# Reading an antibody interface on adenosylcobinamide kinase

Adenosylcobinamide kinase is a bacterial enzyme of vitamin B12 biosynthesis, and the version targeted here came from Myxococcia. The binder was an antibody Fv, made of heavy and light variable domains.

Target sequence: MFTFVSGGLRSGKSNYALRRASELGAPPWLYVAPEIEGDDDLKARLARHRRDQDAIWRLKDAPEHLEHALDPELVDGHGAMVLDRFSLWLSGRLAAAPGVGDRALLDEVERLANRLYHCSIPVVLVTTEVGLGFLPAHVPDRRLVNVVGIANQILAERAGSVVFMVSGVAQRLR

Starting antibody: VH: DVQLQESGPSLVKPSQTLSLTCSVTGDSITNSVVSWIRKFPGNRLEYMGYVYDKEYLNYNPSLKSRISITRDTSKNQYYLDLNSVTTEDTATYYCANIQLEYWGQGTLVTVSA VL: DIVLTQSPATLSVTPGNSVSLSCRASQSVSSQLHWYQQKSHESPRLLIKAASRRESGIPSRFSGSGSGTDFTLSINSVETEDFGMYFCQQRFRRNVTFGGGTKLEIK

Predicted starting complex, target first:
């Protein structure tokens, strides 16, 4: 079973996920995200963990197919995992293969949800809540919002716990 | 390969502080994290805790107010202080890496009047 | 705390025979159950991690199975160097705990 965490930009969802994972299992802990280098605050907080083989947080870049982040050889030996920036990962998938249908990507998300459900360690998955703001005028941006929104529903349905972050405050939804 | 070794006094009087050092040696180790574990007479093992920094730490609740784990990263040494000991604290004390894969040889500490 | 109960407390076996050691958790630990061997005057040695993954350098006669609350360490064709204490350990929750141990001794 896993925890699904959503929220807007700067809602505190990553900080919540790190804290929650550290409560759910014994160290070391695994942190997986695409392009970790793109967040100055998170990068600064986690930077020393990249240079340390025995660091308490083990940082890995997200694989091309995110379901492989849950392979036993990566997961074993860690007490919990944070899968951060799911929406960014999905955005990258959409951009890399513009001819790939949305259905195929959502099927991949269904497989990820199944792997999360059966994972042997606690996982905290962090995504961006989309669709509460103005609709983008640009059609590819609307496609991303729709696909992320549907993917979030697939993941939240399989999660054992669902949390919404707003202004640094966690609201438990389930 | 990483090697850990415990050192400190083998005898401590009741009400005193038990102080142990874990020295870590090996290839390119710059910021290790160790756990402390003890084995009582009768072969019961008890996890005592770890400290990485002020944000990431955990002490066994049974030891909460008596235990302090600290480190000196410049020396790759990790310290266990256990305050107000009693004869029930007599045990073999081990340090190990955070994943409990590599253990020191252990040091027997006897608490006796 | 998650209590790990090991049985039997002592197991006597003739070398060449096979044995199974039991570890039961008071609540589910998923697959986060690990097995250690400790011989006289030595430190604990990790044998099996995550219920069934044998550590590098551990002989294939050692195997682990189980999930949730019931776990088994099996030793096929016990050898004389296998005698000693065996402990299970869980890391599923923040509280790391150990079982009480099983002593494997020569019959």
């Amino acid at each position: 079973m896993f925890t699904f965490v959503s929220g807007g930009l700067r809602s505190g969802k990553s900080n919540y996920a790190l804290r929650r994972a550290s409560e759910l299992g014994a160290p070391p802990w695994l942190y997986v995200a695409p392009e970790i280098e793109g967040d100055d605050d998170l990068k600064a907080r986690l930077a020393r963990h990249r240079r340390d083989q025995d660091a308490i947080w083990r940082l890995k870049d997200a694989p091309e197919h995110l379901e492989h982040a849950l392979d036993p050889e990566l997961v074993d030996g860690h007490g919990a995992m944070v899968l951060d920036r799911f929406s960014l990962w999905l955005s990258g998938r959409l951009a890399a293969a513009p001819g790939v249908g949305d259905r195929a990507l959502l099927d991949e998300v269904e497989r990820l949800a199944n792997r999360l459900y059966h994972c042997s360690i606690p996982v905290v998955l962090v995504t961006t809540e989309v669709g509460l703001g103005f609709l983008p005028a640009h059609v590819p941006d609307r496609r991303l919002v729709n696909v992320v929104g549907i993917a979030n529903q697939i993941l939240a349905e399989r999660a054992g716990s669902v949390v919404f972050m707003v202004s640094g405050v966690a609201q438990r939804l389930r | 390969d990483v090697q850990l070794q415990e050192s400190g006094p083998s005898l401590v009087k009741p009400s005193q502080t038990l102080s142990l050092t874990c020295s870590v040696t090996g290839d390119s180790i710059t910021n290790s994290v160790v756990s402390w574990i003890r084995k009582f007479p009768g072969n019961r093992l008890e996890y005592m805790g770890y400290v990485y920094d002020k944000e990431y730490l955990n002490y066994n609740p049974s030891l909460k107010s008596r235990i302090s784990i600290t480190r000196d990263t410049s020396k790759n040494q990790y310290y266990l202080d256990l305050n107000s000991v009693t004869t029930e604290d007599t045990a073999t004390y081990y340090c190990a890496n955070i994943q409990l894969e590599y253990w020191g040889q252990g040091t027997l500490v006897t608490v006796s009047a | 705390d998650i209590v790990l109960t090991q049985s039997p407390a002592t197991l006597s076996v003739t070398p060449g025979n096979s044995v199974s050691l039991s570890c039961r958790a008071s609540q589910s630990v998923s697959s986060q159950l690990h097995w250690y061997q400790q011989k006289s005057h030595e430190s604990p040695r990790l044998l099996i991690k995550a219920a069934s993954r044998r550590e590098s350098g551990i002989p294939s006669r050692f195997s682990g199975s189980g999930s949730g609350t019931d776990f088994t360490l099996s030793i096929n064709s016990v050898e004389t160097e296998d005698f000693g204490m065996y402990f299970c350990q869980q890391r599923f929750r923040r509280n790391v705990t150990f079982g009480g141990g099983t002593k494997l001794e020569i019959k």

The site centered on the target's G25–P28 loop and the strand residues W29, W57 and R58. Around them lay a helix carrying L18, S22 and E23, a charge-rich stretch from R45 to I56, and loops containing D76 and S120. Numbering runs sequentially along each chain, without an antibody scheme, and antibody residues are marked heavy or light.

Every structure and change in binding described here was computed, and none was measured.

## Design 1: heavy S32V and Y56F

With heavy S32V in CDR-H1 and Y56F in CDR-H2, the antibody ranked higher than the start and became the current lead. Heavy Y56 had rested against target W29, I56 and W57, hydrogen bonding to W57. Phenylalanine gave up that bond and lay against L18, S22, W29 and W57, a largely nonpolar patch that plausibly suited a plain ring.

Heavy V32, like the serine, only grazed the target. Elsewhere, heavy E55 gained a salt bridge to target R45, and heavy Y102 a hydrogen bond to target D54. Neither substitution could be credited alone.

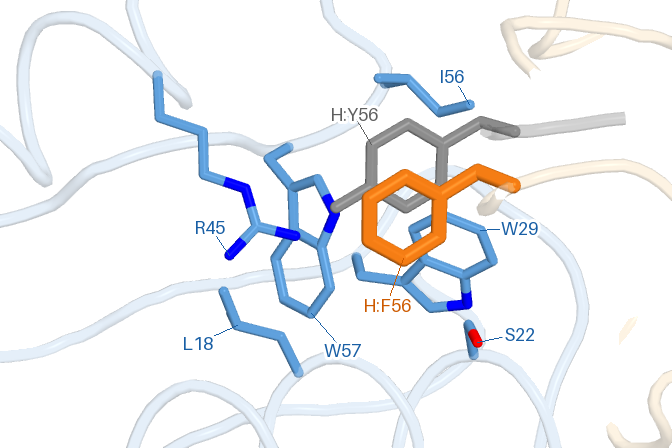
Heavy Y56F near target L18, S22, W29 and W57, with the old side chain gray, the new one orange and target residues blue. Dashes in these pictures mark polar contacts in a single prediction; the text follows the consensus of the predictions, so the two can differ.

## Design 2: heavy F56W and light S31N

Pairing heavy F56W with light S31N in CDR-L1 was predicted to be very harmful. No reliable complex emerged. Tryptophan may have been too bulky for the phenylalanine's place beside target W29 and W57, though changing light S31, at the fringe of target D76 and S120, could also have mattered.

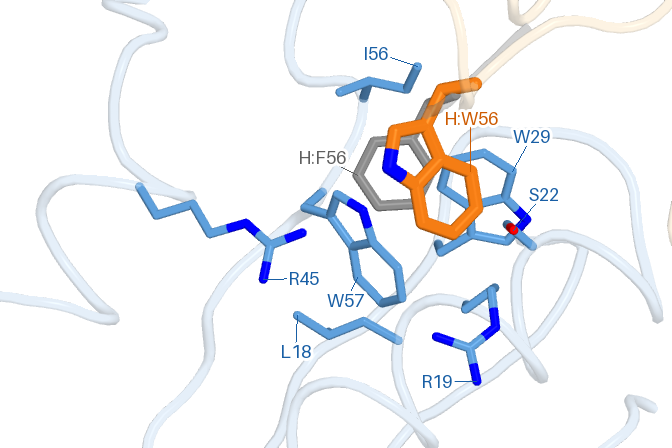
Heavy F56W laid onto the earlier design's pose, near target L18, W29 and W57.

## Design 3: light S31Y and F92S

Light S31Y and F92S together ranked far lower, with no trustworthy binding position. Both original residues had made only faint contact, light S31 near target D76 and S120, and light F92 in CDR-L3 near target L24 and I121. Those contacts did not explain so large a loss.

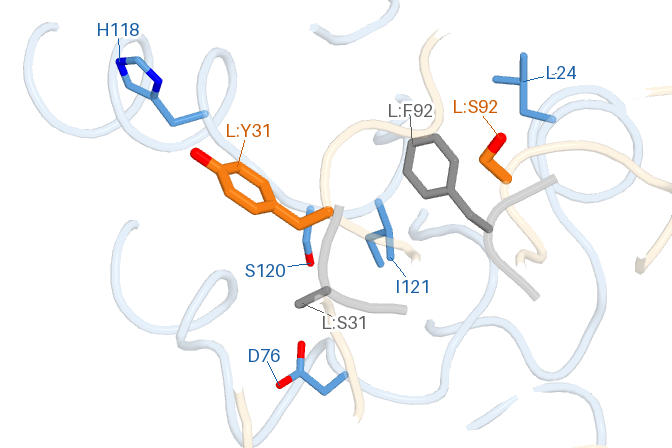
Light F92S and S31Y with target L24, D76, S120 and I121.

## Design 4: heavy F56I and Y102L

Heavy F56I plus Y102L in CDR-H3 also ranked far lower, and the binding geometry became uncertain. Isoleucine lacked the flat ring that had met target W29 and W57. Leucine could not reproduce the hydrogen bond from heavy Y102, which had lain against target Q53, to target D54. Either loss could have been responsible.

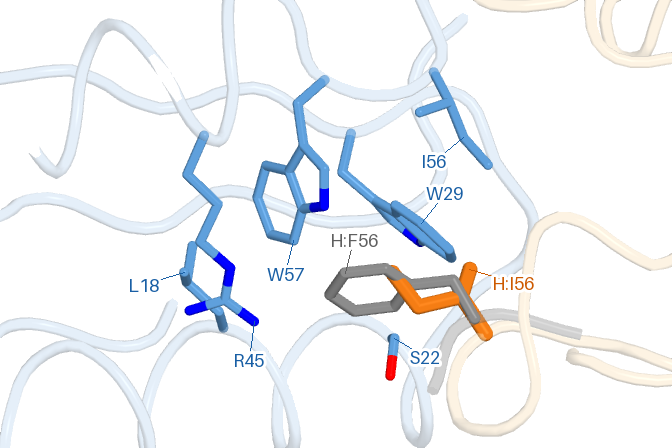
Heavy F56I placed on the earlier design's pose, beside target L18, W29 and W57.

## Design 5: heavy I98E and light R94Q

The combination of heavy I98E and light R94Q was predicted to be strongly harmful. It yielded no dependable pose. Heavy I98 in CDR-H3 had nestled against target P27 and I56, probably poor surroundings for a charge. Light R94 in CDR-L3 had contacted target E23 and G25 and hydrogen bonded to the S22 backbone, and glutamine removed its positive charge.

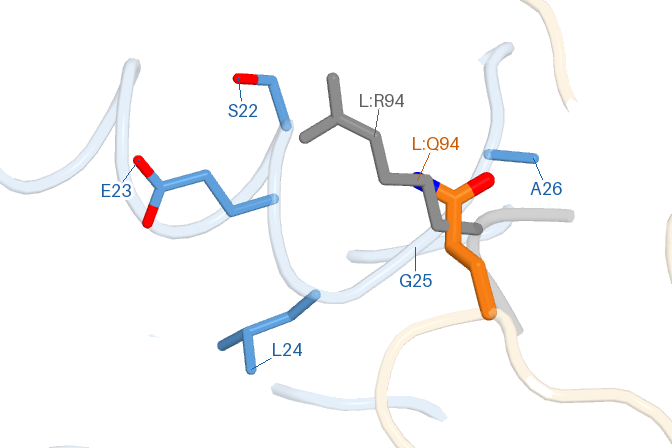
Light R94Q beside target S22, E23 and G25.

## Design 6: heavy Q99F

On its own, heavy Q99F in CDR-H3 ranked far below the current lead. The antibody could no longer be placed with confidence. Glutamine had leaned on target P28 while hydrogen bonding to R58, so a larger ring unable to make that bond was probably a poor fit.

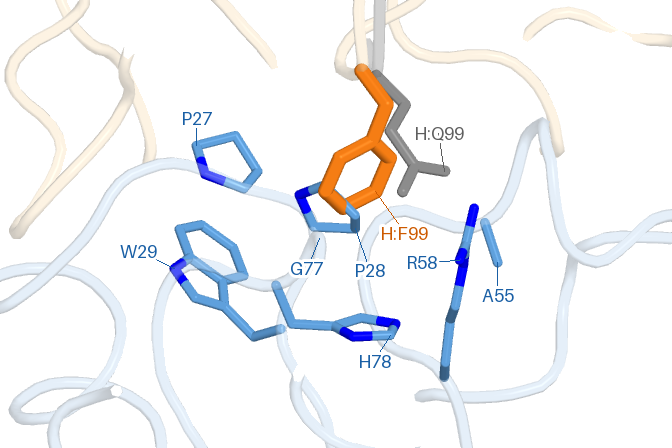
Heavy Q99F overlaid on the earlier design's pose, with target P28, W29 and R58.

## Design 7: heavy N31L

Heavy N31L in CDR-H1 was predicted to be harmless, ranking about level with the current lead, which stayed. Asparagine had skimmed target R48, H49, R50 and D54, and leucine skimmed only H49. Such a peripheral position apparently had room for different chemistry. Heavy Y102 also gained a hydrogen bond to target R51, without evident benefit.

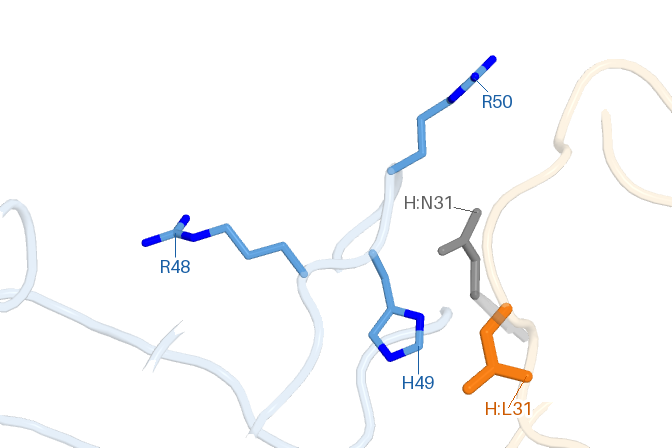
Heavy N31L next to target R48, H49 and R50.

## Design 8: heavy E101D

Heavy E101D in CDR-H3 ranked far higher and became the current lead. Both acids only brushed target Q53, so direct contact did not explain the gain.

The differences lay elsewhere. Heavy Q99 gained a hydrogen bond to the target's D52 backbone, heavy Y102 bonded to target R51, and heavy N31 settled against target R50, while light R94 lost its bond to target S22. Shortening the side chain by one carbon may have let CDR-H3 sit more favorably.

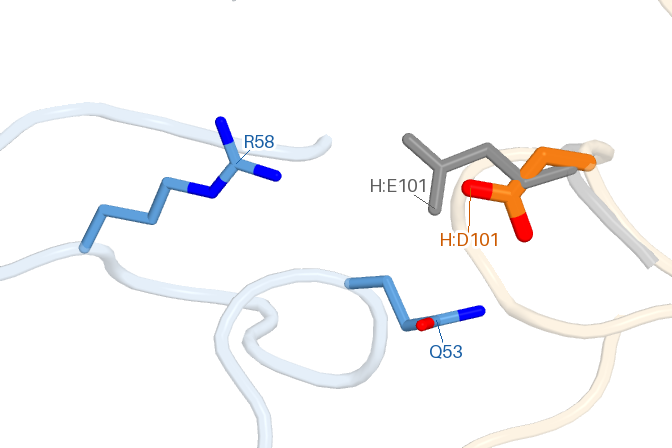
Heavy E101D with target Q53 and R58.

## Design 9: light S31D and R94K

Light S31D with R94K was predicted to be very harmful. Lysine kept the arginine's contact with target E23, but the new aspartate sat close to target D76, where like charges probably repelled. Heavy Q99 also lost its contact with target Q53 and its bonds to the D52 and A55 backbones. The substitutions' separate shares remained unknown.

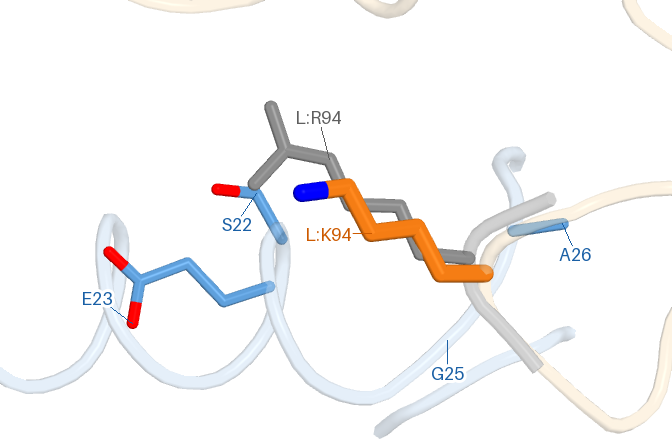
Light R94K near target S22, E23 and G25.

## Design 10: heavy I98H

The single substitution heavy I98H ranked far lower, leaving no credible bound arrangement. As with the earlier glutamate, a polar side chain had replaced the isoleucine against target P27 and I56. This time the change was isolated, strengthening the inference that the spot preferred a nonpolar, aliphatic partner.

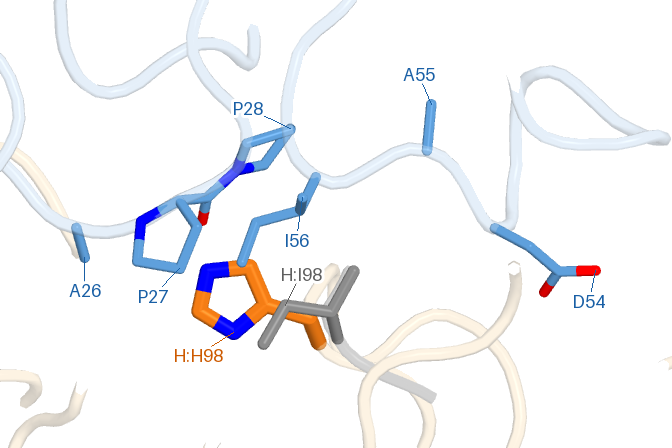
Heavy I98H superimposed on the earlier design's pose, near target P27, P28 and I56.

## Design 11: heavy V32R and light R94I

Heavy V32R and light R94I together ranked lower. Arginine, like valine, made only slight contact with target D54, despite its opposite charge. Light I94 touched target E23, L24 and G25, but offered the glutamate no countercharge. Heavy D27 also lost its salt bridge to target R50, and heavy V2 its contact with target R51.

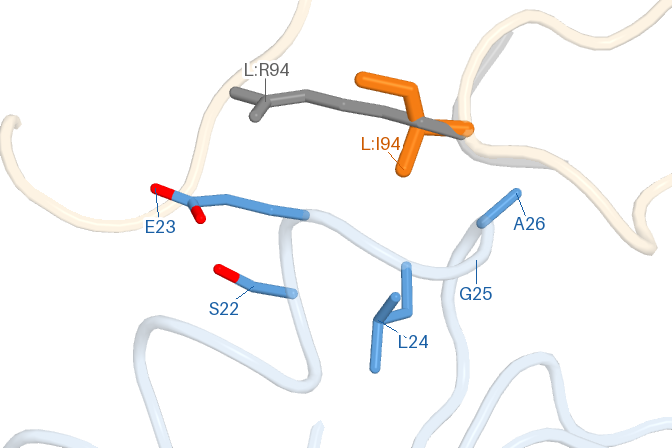
Light R94I alongside target E23, L24 and G25.

## Design 12: light R94L

Light R94L alone was predicted to be severely harmful. No convincing complex remained once the arginine against target E23 was replaced. Lost charge complementarity was a plausible contributor but an incomplete explanation, since the design with uncharged isoleucine here had kept its pose.

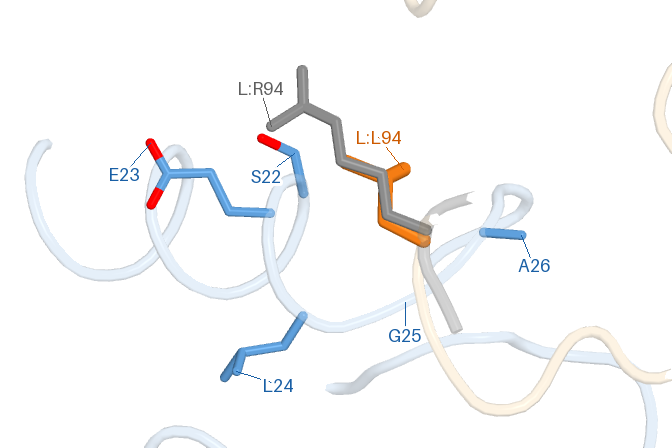
Light R94L with target S22, E23 and L24.

## Design 13: heavy T30K and light R93G

Heavy T30K in CDR-H1 with light R93G in CDR-L3 was predicted to be helpful, and this design became the current lead. Heavy T30 had made no steady contact, and lysine merely grazed target R48. Light G93 preserved the arginine's backbone hydrogen bond to target A26, which needed no side chain.

Light R91 gained contact with target H78 and heavy V32 closed against target D54, while light S30 lost its bond to the target's S120 backbone. Glycine may have eased the loop's fit, but its effect was not separated from the lysine's.

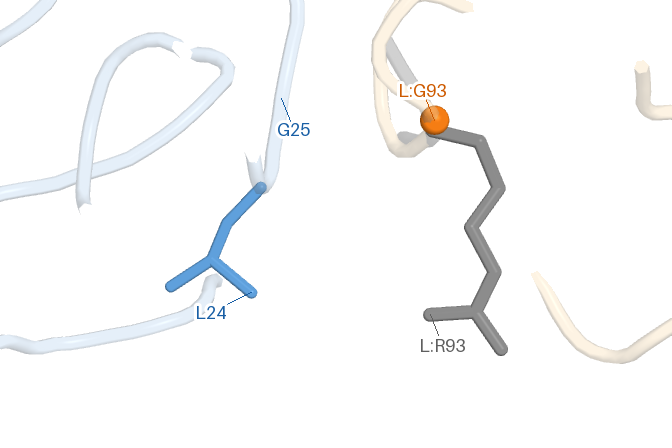
Light R93G near target L24 and G25.

## Design 14: light S30D

Light S30D in CDR-L1 left the ranking essentially unchanged, and the current lead was kept. Serine and aspartate both rested against target S120, suggesting that this spot tolerated a small acid.

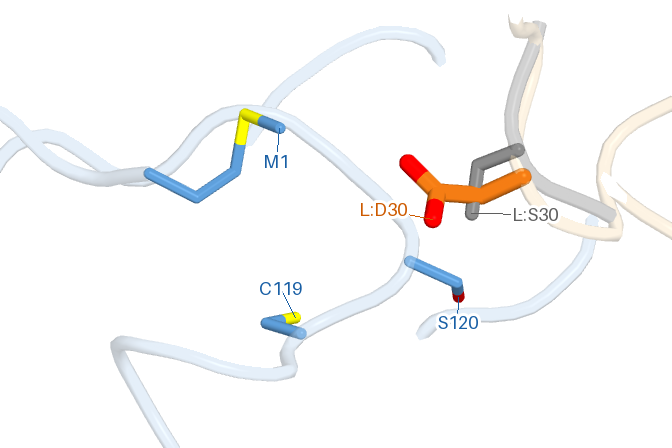
Light S30D beside target C119 and S120.

## Design 15: heavy Q99D and light R91Y

Heavy Q99D combined with light R91Y ranked far lower, without a well-defined pose. Heavy Q99 had hydrogen bonded to target R58 and the D52 and Q53 backbones, and aspartate was shorter and lacked its donor group. Light R91 in CDR-L3 had bonded to the target's A26 and P27 backbones while lying along P27, P28 and H78. Disturbing either network might have been enough.

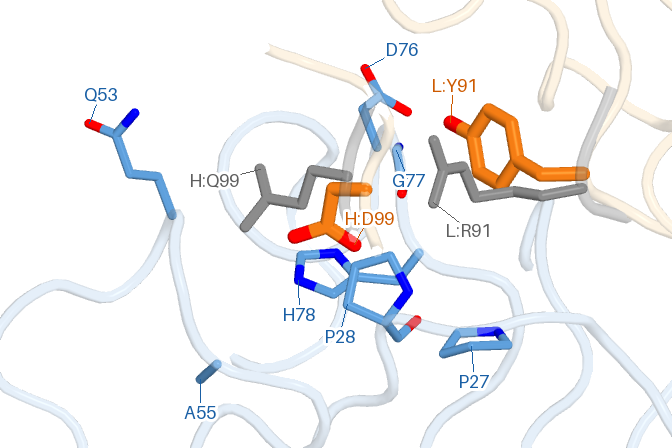
Heavy Q99D and light R91Y laid onto the earlier design's pose, with target P27, P28, Q53 and H78.

## Design 16: heavy N31A and F56D

Heavy N31A with F56D was predicted to be harmful. Alanine lost the asparagine's contact with target H49. Aspartate touched only target I56, abandoning the L18, S22, W29 and W57 patch, and heavy D27 lost its salt bridge to target R50. Since heavy position 31 had tolerated leucine, the missing ring seemed the likelier cause.

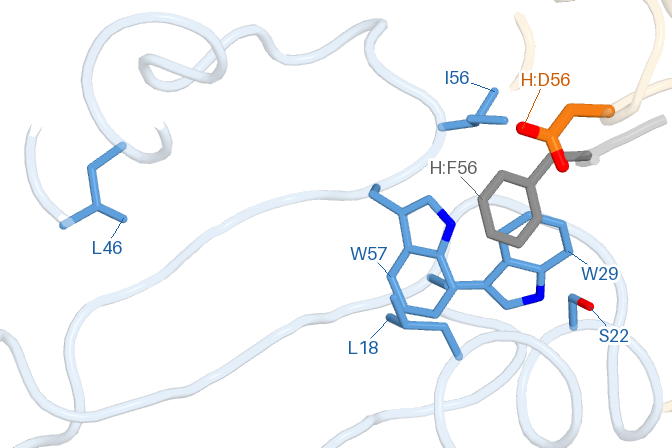
Heavy F56D among target L18, W29, I56 and W57.

## Design 17: heavy V32L and F56N

Heavy V32L and F56N ranked below the current lead. Leucine kept the valine's contact with target D54, but asparagine hardly reached target W29 and W57. Heavy E55 also lost its salt bridge to target R45. A small polar residue again seemed unable to cover the ring's patch, although the leucine might have contributed.

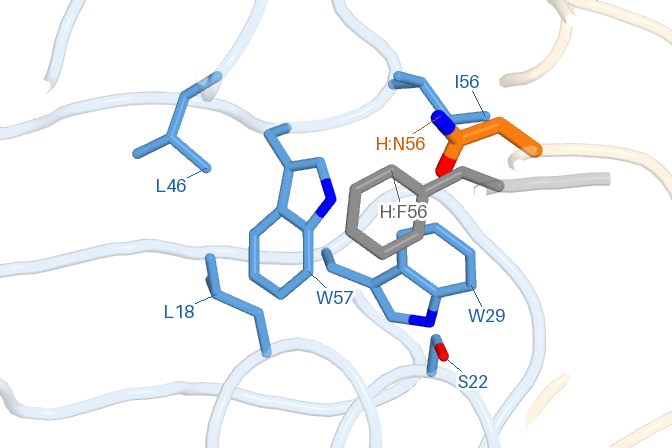
Heavy F56N facing target L18, W29 and W57.

## The overall best design

Design 13 finished on top, ranking far higher than the start with a confidently predicted interface. It carried heavy T30K, S32V, Y56F and E101D, plus light R93G.

Final antibody: VH: DVQLQESGPSLVKPSQTLSLTCSVTGDSIKNVVVSWIRKFPGNRLEYMGYVYDKEFLNYNPSLKSRISITRDTSKNQYYLDLNSVTTEDTATYYCANIQLDYWGQGTLVTVSA VL: DIVLTQSPATLSVTPGNSVSLSCRASQSVSSQLHWYQQKSHESPRLLIKAASRRESGIPSRFSGSGSGTDFTLSINSVETEDFGMYFCQQRFGRNVTFGGGTKLEIK

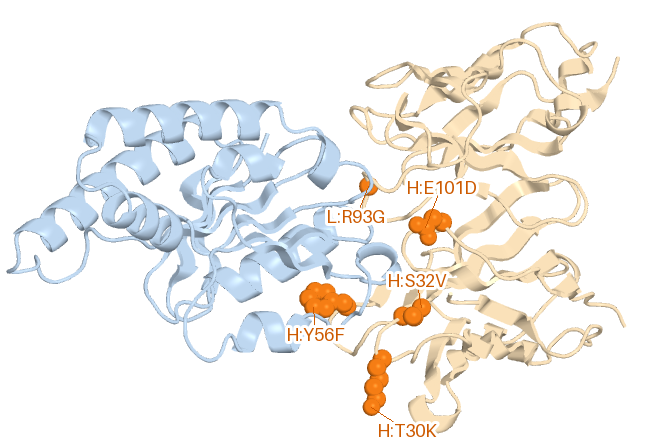
The final complex, with the target pale blue, the antibody pale orange and side chains that differ from the start as orange spheres.

## What this target wants

The predictions favored nonpolar cover for two target patches: phenylalanine at heavy 56 against L18, W29 and W57, and isoleucine at heavy 98 against P27 and I56. Around these, they favored hydrogen bonding from heavy Q99 and Y102 to the target's D52–R58 stretch, light R91 along the target's A26–P28 backbone, and arginine at light 94 beside target E23. The shorter acid at heavy 101 gave the clearest isolated gain, apparently indirectly.

The predictions argued against polar residues at heavy 98, a bulky ring at heavy 99 and leucine at light 94. Less certainly, because the substitutions came in pairs, they disfavored tryptophan or nonaromatic residues at heavy 56 and an acid at light 31 near target D76. Heavy 31 and light 30 appeared to leave room for variation.